User: The target is the plasmid-encoded fimbriae regulatory protein of Enterobacteriaceae: MSESIVTKIISIVQERQNMDDGAPVKTRDIADAAGLSIYQVRLYLEQLHDVGVLEKVNAGKGVPGLWRLL

The starting binder is an antibody Fv: VH: QVQLVQSGAEVKKPGASVKVSCKASGYTFTRFDIHWVRQAPGQGLEWMGYISPRYGITKYAQNFQDRVTMTRDTSISTAYMELSRLRSDDTAVYYCARMVAGWNPNVDSDYWGQGTTVTVSS VL: DIVMSQSPSSLSASVGDRVTITCKSSQSFLFGEVVEYRVAWYQQKPGKSPKLLIYWASSRASGVPDRFSGSGSGTDFTLTISSLQPEDFATYYCQQRLRPFTFGQGTKLEIK

Backbone model:
Amino acid sequence: MSESIVTKIISIVQERQNMDDGAPVKTRDIADAAGLSIYQVRLYLEQLHDVGVLEKVNAGKGVPGLWRLL
Amino acid sequence: QVQLVQSGAEVKKPGASVKVSCKASGYTFTRFDIHWVRQAPGQGLEWMGYISPRYGITKYAQNFQDRVTMTRDTSISTAYMELSRLRSDDTAVYYCARMVAGWNPNVDSDYWGQGTTVTVSS
Amino acid sequence: DIVMSQSPSSLSASVGDRVTITCKSSQSFLFGEVVEYRVAWYQQKPGKSPKLLIYWASSRASGVPDRFSGSGSGTDFTLTISSLQPEDFATYYCQQRLRPFTFGQGTKLEIK
Repeated sequence: MSESIVTKIISIVQERQNMDDGAPVKTRDIADAAGLSIYQVRLYLEQLHDVGVLEKVNAGKGVPGLWRLL
Repeated sequence: QVQLVQSGAEVKKPGASVKVSCKASGYTFTRFDIHWVRQAPGQGLEWMGYISPRYGITKYAQNFQDRVTMTRDTSISTAYMELSRLRSDDTAVYYCARMVAGWNPNVDSDYWGQGTTVTVSS
Repeated sequence: DIVMSQSPSSLSASVGDRVTITCKSSQSFLFGEVVEYRVAWYQQKPGKSPKLLIYWASSRASGVPDRFSGSGSGTDFTLTISSLQPEDFATYYCQQRLRPFTFGQGTKLEIK
């Protein structure tokens, strides 16, 4: 099967967390790695959060969201 | 050799609080969540919540949301679970655990503390 | 929260038997192929901490004998012990790790 955009996003988060000692990953970094706009990737990230695959880690108002696998 | 060592048994009266510690060794403490799971006598396992030690991020089971506080001290690689307003049905063994994480493909096991017995009696 | 319903609640079996324990979730875990990874199986003996057997529905944990296997998708998950050994008499729990974390109520496996 072809890798879905969802599977690609999860792989990006997994790889970056693994490289950065488990730290949550910025929306911008995921978008850049996936070749998508921030707005496109956020739609997928919110869906993954809603089903419980990702945890959204907010750093405060006006700060880009952070995401991590559980 | 990953190890989680918990504080000793506690006897409490209804209405009191208890704070259980879980000291981690053998790995970088800030990399992995610490989960808390309890088991009442003769009953099943009940997940209470987790703490992510790097940022102190917590998530609690709905049943415990208003009574549980999970904290950590990264300088001594120790996680804590505090349960307030204790009742007799909080009598249980309380476990801390480091569970397999979805982001680290090289981790293929859990590590559990030895358990801490908390007895709540009048 | 997702409820995990195990069956049977208890089971009597003999050494050498093949046993199957099932767990049903209250919600489907299907969101692409990743959702299926969020089921674990545990073994627990009296007075001992739980021991992870299976994670991500079908991956065996380190040091777990190959007679233990996990399978399933959607809402239905199984743990199979292909040839029961004396040390396998224990209580078994499924766990979902999607929203948030919940255990099944347990299956006690007893000697016949």

Where does it sit?

Advisor: The heavy chain covers target Gln14 to Pro24, the strand residues Glu55, Val57 and Arg68, and the end of the chain at Leu69 and Leu70. The light chain meets a largely nonpolar patch around target Val6, Leu48, Val51 and Val53. Numbering is sequential along each chain and follows no antibody scheme. Every structure and binding effect here is a computational prediction, not a measurement.

User: Tighter or looser binding after heavy D33Q?

Advisor: Far looser, by prediction, so the starting design remains the incumbent. Heavy Asp33 in CDR-H1 forms a salt bridge with target Arg68. With glutamine, the complex cannot be placed reliably. An amide can still hydrogen-bond, so the missing charge is the likely cause.

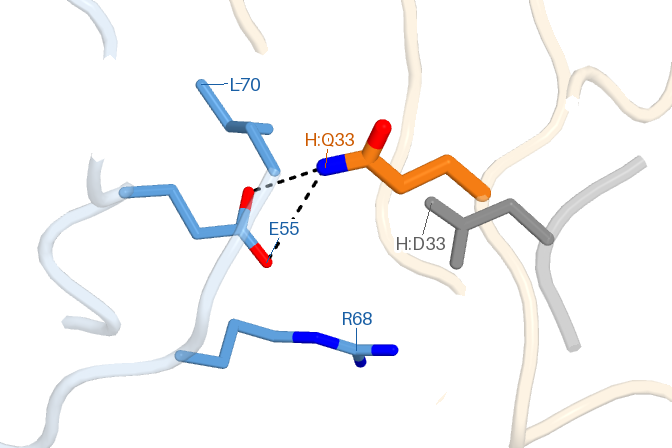
Heavy D33Q, with the old side chain in gray, the new one in orange, and target Glu55, Arg68 and Leu70 in blue. In every panel, a dashed line is a polar contact in that particular model; only those that persist from model to model count as bonds in the text.

User: Evaluate heavy G102F: better binder, worse binder, or equivalent?

Advisor: A better predicted binder, and the new incumbent. This CDR-H3 position keeps its backbone hydrogen bonds to target Gln14 and Leu70, while the new ring rests on Leu69, plausibly burying surface that glycine cannot. Elsewhere, light Arg38 gains contact with target Val53, and light Phe31 leaves target Val6, Gln47 and Leu48.

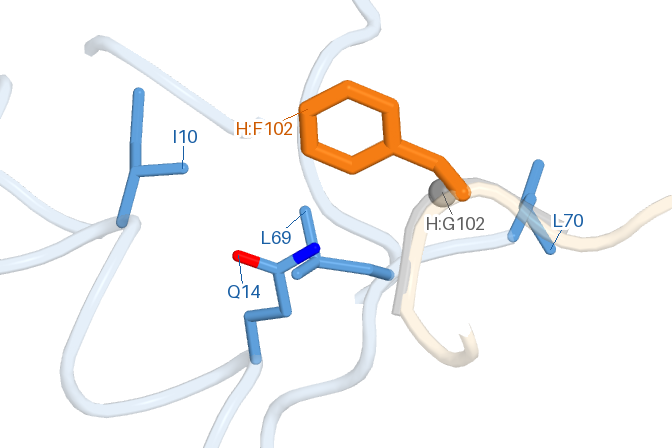
Heavy G102F beside target Ile10, Gln14, Leu69 and Leu70.

User: What outcome would you anticipate from light L98T?

Advisor: Essentially no change in predicted binding, so leucine stays. Light Leu98 in CDR-L3 touches target Gly52 and Val53, whereas the shorter threonine reaches only Gly52. Neighbouring contacts reshuffle, with light Arg99 gaining a hydrogen bond to the target His49 backbone, which may offset the loss.

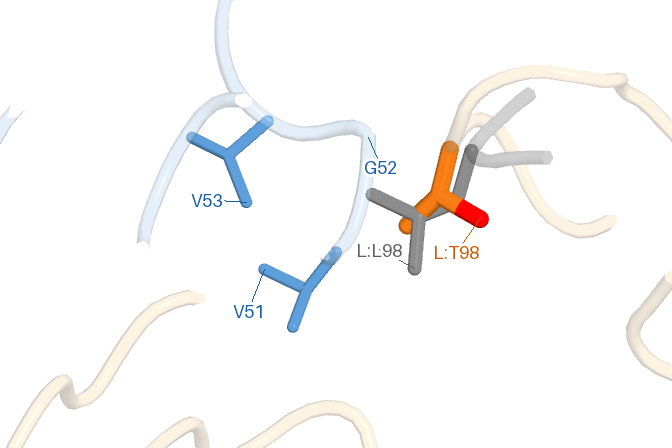
Light L98T beside target Val51, Gly52 and Val53.

User: Does the light R38P variant bind more tightly than the incumbent?

Advisor: No, it is predicted to bind far less tightly. Light Arg38 in CDR-L1 lies against target Val53 and hydrogen-bonds to its backbone. With proline, no dependable arrangement emerges. Proline restricts the backbone and lacks an amide hydrogen, so it may distort the loop.

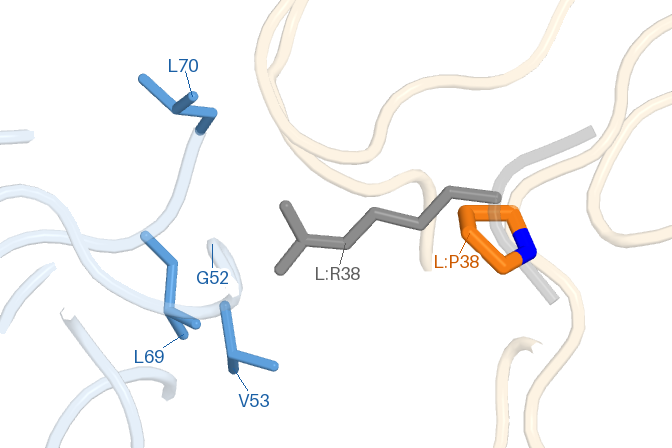
Light R38P laid onto the incumbent's pose, near target Gly52, Val53, Leu69 and Leu70.

User: Can the light R38D variant out-bind the incumbent?

Advisor: No, it falls far short in the prediction. Arginine's contact with target Val53 gives way to an uncertain docking. Aspartate cannot donate a hydrogen bond to a backbone carbonyl, and its negative charge probably sits badly among those oxygens.

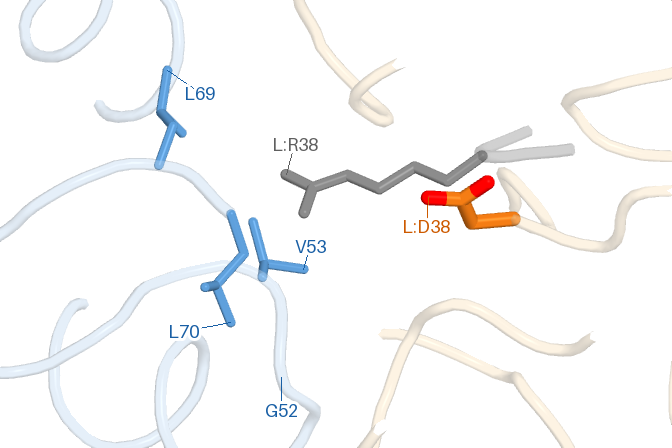
Light R38D near target Gly52, Val53, Leu69 and Leu70.

User: What's the verdict on heavy W103L?

Advisor: Unfavourable, with much weaker predicted binding. Heavy Trp103 in CDR-H3 spans target Gln17, Asn18, Gly22, Leu69 and Leu70, and the leucine variant finds no convincing fit. Hydrophobicity alone seems insufficient, as a branched side chain cannot reproduce the broad, flat indole.

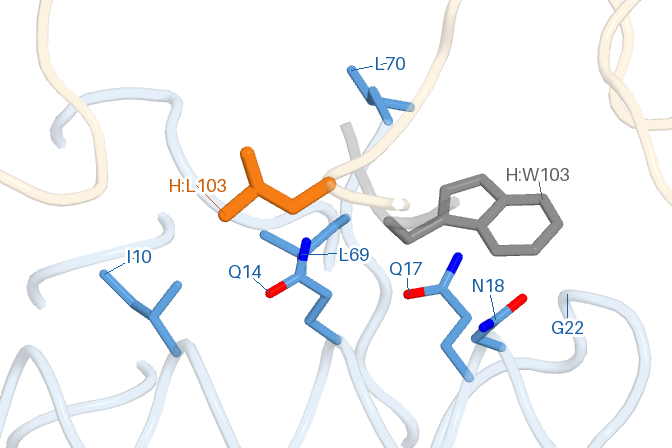
Heavy W103L laid onto the incumbent's pose, among target Gln14, Gln17, Asn18, Gly22, Leu69 and Leu70.

User: Tighter or looser after light R38Y?

Advisor: Neither, really, as computed, so arginine stays. Tyrosine loses the hydrogen bond to target Val53 and only grazes that residue, while light Phe31 regains target Val6 and Leu48. Neither that bond nor the positive charge appears essential, which suggests that proline and aspartate bring problems of their own.

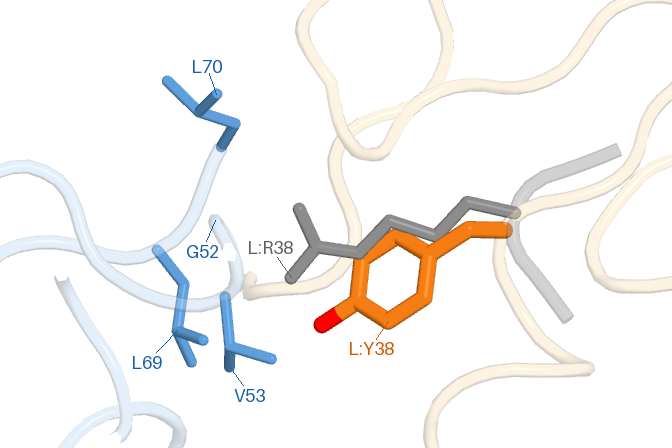
Light R38Y near target Gly52, Val53, Leu69 and Leu70.

User: Is heavy A101Y a better binder, a worse one, or equivalent?

Advisor: A far worse binder, by prediction. Heavy Ala101 in CDR-H3 just brushes target Leu70, and with tyrosine the binder's placement becomes unreliable. There may be too little room for a ring beside the backbone hydrogen bonds of heavy Phe102.

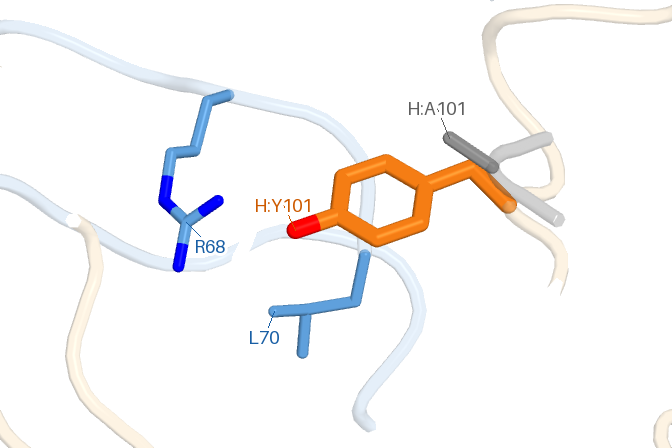
Heavy A101Y beside target Arg68 and Leu70.

User: What would you anticipate from heavy R31S?

Advisor: A large predicted improvement, making this variant the incumbent. Heavy Arg31 in CDR-H1 has a salt bridge to target Asp21 and a hydrogen bond to Asn18. Serine gives up both, but hydrogen-bonds to the side chain and backbone of Asp21. A short hydroxyl probably fits this loop without the cost of immobilising a long, flexible arginine.

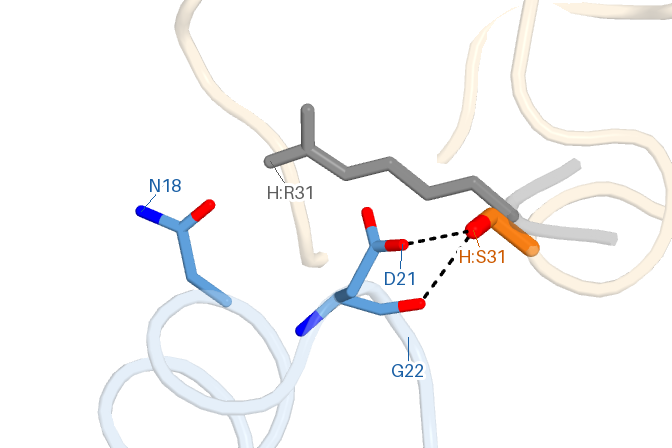
Heavy R31S beside target Asn18, Asp21 and Gly22.

User: Does the light L98W variant bind more tightly than the incumbent?

Advisor: No, less tightly, as modelled. Leucine lies against target Gly52 and Val53. Tryptophan keeps Val53, loses Gly52 and adds a hydrogen bond to the Val51 backbone. Its bulk may suit this turn poorly enough to outweigh the new bond, given that the smaller threonine is tolerated.

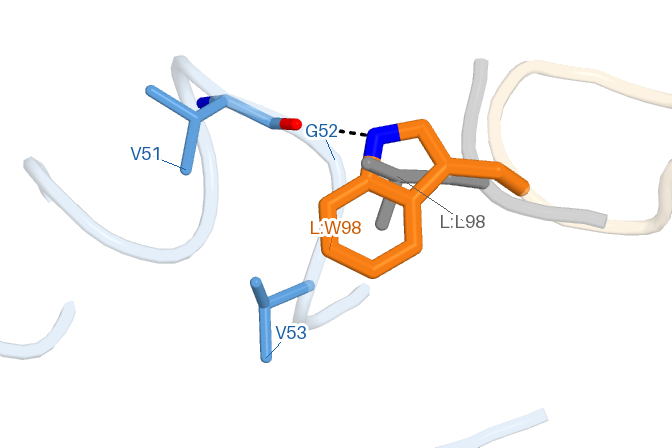
Light L98W beside target Val51, Gly52 and Val53.

User: Can heavy R54Q out-bind the incumbent?

Advisor: No, it is predicted to fall short. Heavy Arg54 in CDR-H2 hydrogen-bonds to the backbone of target Asp21 and leans on Ala23, while glutamine makes no lasting contact. Arginine's reach probably matters, and its charge may help near target Asp20 and Asp21.

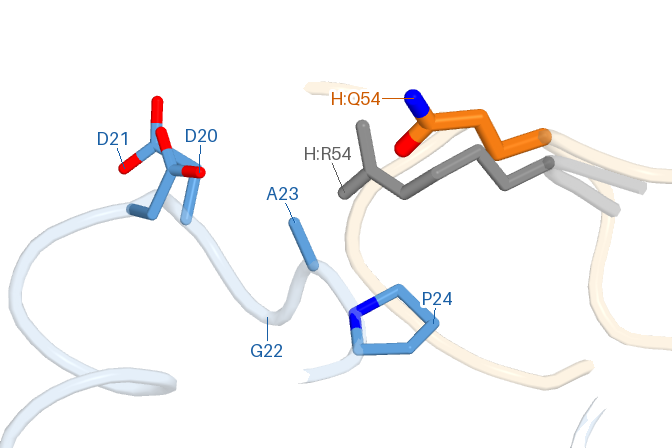
Heavy R54Q beside the target loop from Asp20 to Pro24.

User: What's the verdict on heavy S52E, I57V and F102Q together with light L98T?

Advisor: Neutral. Predicted binding is about unchanged, and none is carried forward. In CDR-H2, heavy Glu52 meets target Arg68, which serine hardly reaches, and heavy Val57 keeps isoleucine's contact with target Val57. Heavy Gln102 retains the backbone bonds and the contact with target Leu69, hinting that a ring is optional there. Light Thr98 only skims target Val51 and Gly52, giving up leucine's packing. Gains and losses could be cancelling.

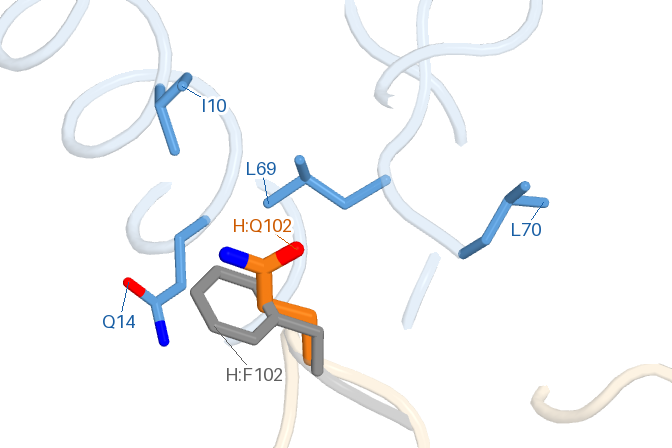
Heavy F102Q beside target Ile10, Gln14, Leu69 and Leu70.

User: Tighter or looser after heavy Y55D, M99Y and A101D with light R99K?

Advisor: Far looser, by prediction, with no trustworthy pose. In the incumbent, heavy Tyr55 covers target Pro24 and Ala59, and light Arg99 engages target Val51 and Gly52. Heavy Ala101 grazes target Leu70, while heavy Met99 has no stable contact. Aspartates facing nonpolar residues are plausible culprits, but no single substitution can be blamed.

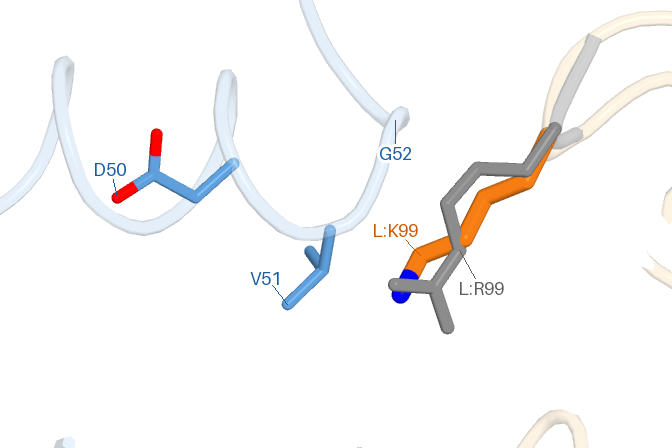
Light R99K laid onto the incumbent's pose, near target Asp50, Val51 and Gly52.

User: Evaluate heavy A101V and N106D with light L30P and E36R: better, worse, or equivalent?

Advisor: A better predicted binder, and all four enter the incumbent. Heavy Val101 presses on target Leu70, which alanine scarcely meets. In CDR-L1, light Pro30 reaches target Val51, where leucine has no regular contact, and the unchanged light Val35 gains target Ile10 and Val53. Heavy residue 106 has no steady contact before or after, and light Arg36 loses glutamate's faint touch on target Ile10 and Val53. Better nonpolar packing may explain the gain, but the credit belongs to the group.

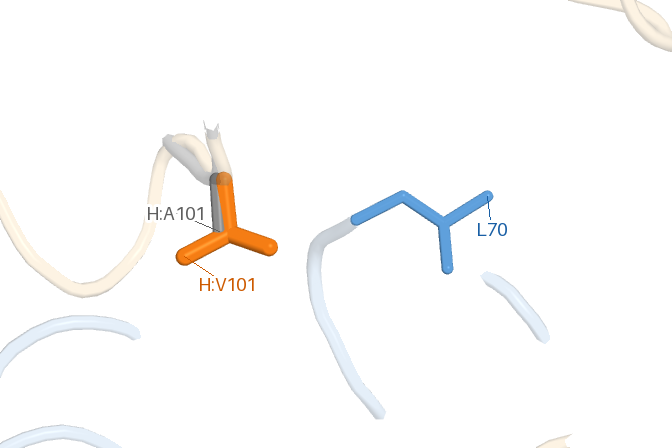
Heavy A101V beside target Leu70.

User: What would you anticipate from heavy Y55I and I57N with light F31W and L98H?

Advisor: A steep predicted decline, with no well-defined complex. The incumbent sets heavy Tyr55 on target Pro24 and Ala59, heavy Ile57 on target Val57, light Phe31 on target Met1, Val6 and Leu48, and light Leu98 on target Gly52. Changing shape or polarity at all these contacts probably disrupts too much packing, though the individual effects cannot be separated.

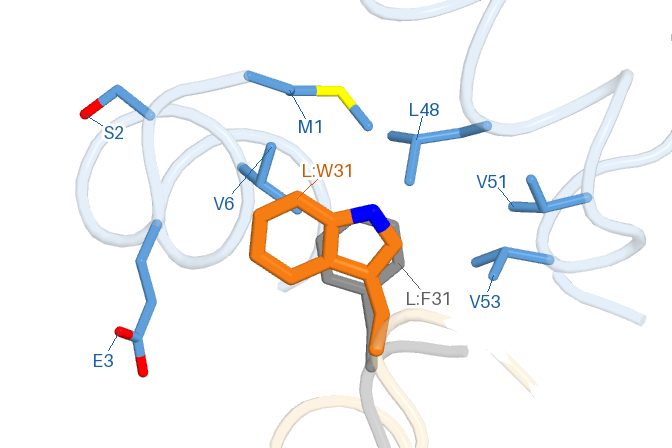
Light F31W among target Met1, Val6, Leu48, Val51 and Val53.

User: Does the heavy W103S variant bind more tightly than the incumbent?

Advisor: No, less tightly, in the prediction. Tryptophan now covers target Gln14, Gln17, Asn18, Asp21 and Gly22, and serine keeps only Gln17. Heavy Val101 and Phe102 also lose their hold on target Leu70, so the indole may help seat the whole loop. The contacts do not explain why leucine, in an earlier incumbent, costs more.

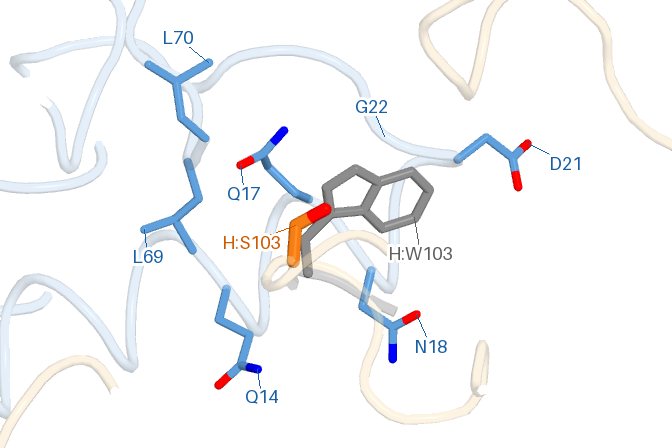
Heavy W103S among target Gln14, Gln17, Asn18, Asp21, Gly22 and Leu70.

User: Can heavy S31L out-bind the incumbent?

Advisor: No, its computed binding falls short. Leucine still touches target Asp21 but loses serine's hydrogen bond to that backbone. Heavy Tyr55 also slips off target Ala59, and heavy Val101 off target Leu70. Together with the arginine comparison, this points to a preference for a small polar side chain.

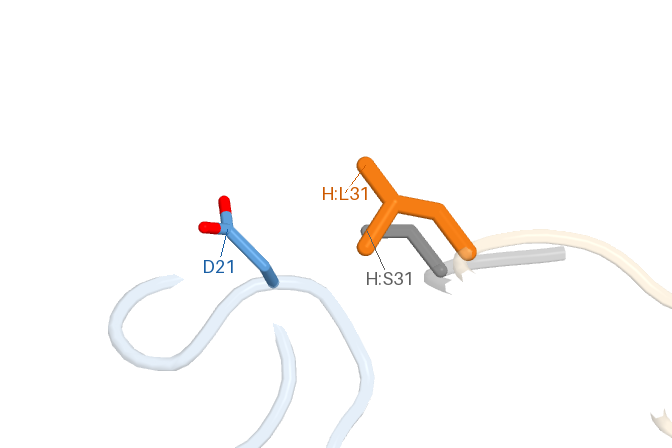
Heavy S31L beside target Asp21.

User: Which design comes out best overall?

Advisor: The one carrying heavy R31S, A101V, G102F and N106D with light L30P and E36R. It is predicted to bind far better than the start, with a confidently modelled interface: VH: QVQLVQSGAEVKKPGASVKVSCKASGYTFTSFDIHWVRQAPGQGLEWMGYISPRYGITKYAQNFQDRVTMTRDTSISTAYMELSRLRSDDTAVYYCARMVVFWNPDVDSDYWGQGTTVTVSS VL: DIVMSQSPSSLSASVGDRVTITCKSSQSFPFGEVVRYRVAWYQQKPGKSPKLLIYWASSRASGVPDRFSGSGSGTDFTLTISSLQPEDFATYYCQQRLRPFTFGQGTKLEIK

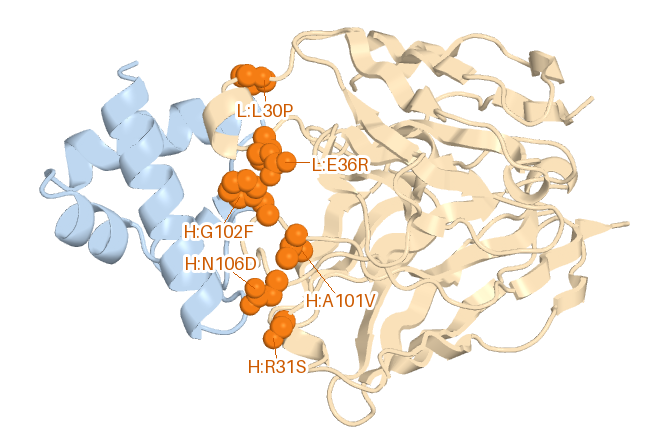
The whole final complex, with the target in pale blue, the binder in pale orange, and side chains that differ from the start as orange spheres.

User: What does this target want from a binder?

Advisor: The predictions favour a CDR-H3 fitted closely between the target's first helix and its chain end. That means a broad tryptophan at heavy 103, a side chain at heavy 102 that covers target Leu69 while the backbone bonds to Gln14 and Leu70, and probably a compact nonpolar residue at heavy 101.

Among polar contacts, they favour aspartate at heavy 33 for target Arg68, and a short serine at heavy 31 with a long arginine at heavy 54 for target Asp21. Nonpolar packing from heavy 55 and 57 and light 30 and 31 also looks useful, though that evidence comes only from combined substitutions. Light 38 accepts arginine or tyrosine, and light 98 leucine or threonine.

The predictions disfavour neutralising heavy Asp33, shrinking heavy Trp103 or Arg54, and putting larger side chains at heavy 31. They also argue against bulky rings at heavy 101 or light 98, and against proline or aspartate at light 38.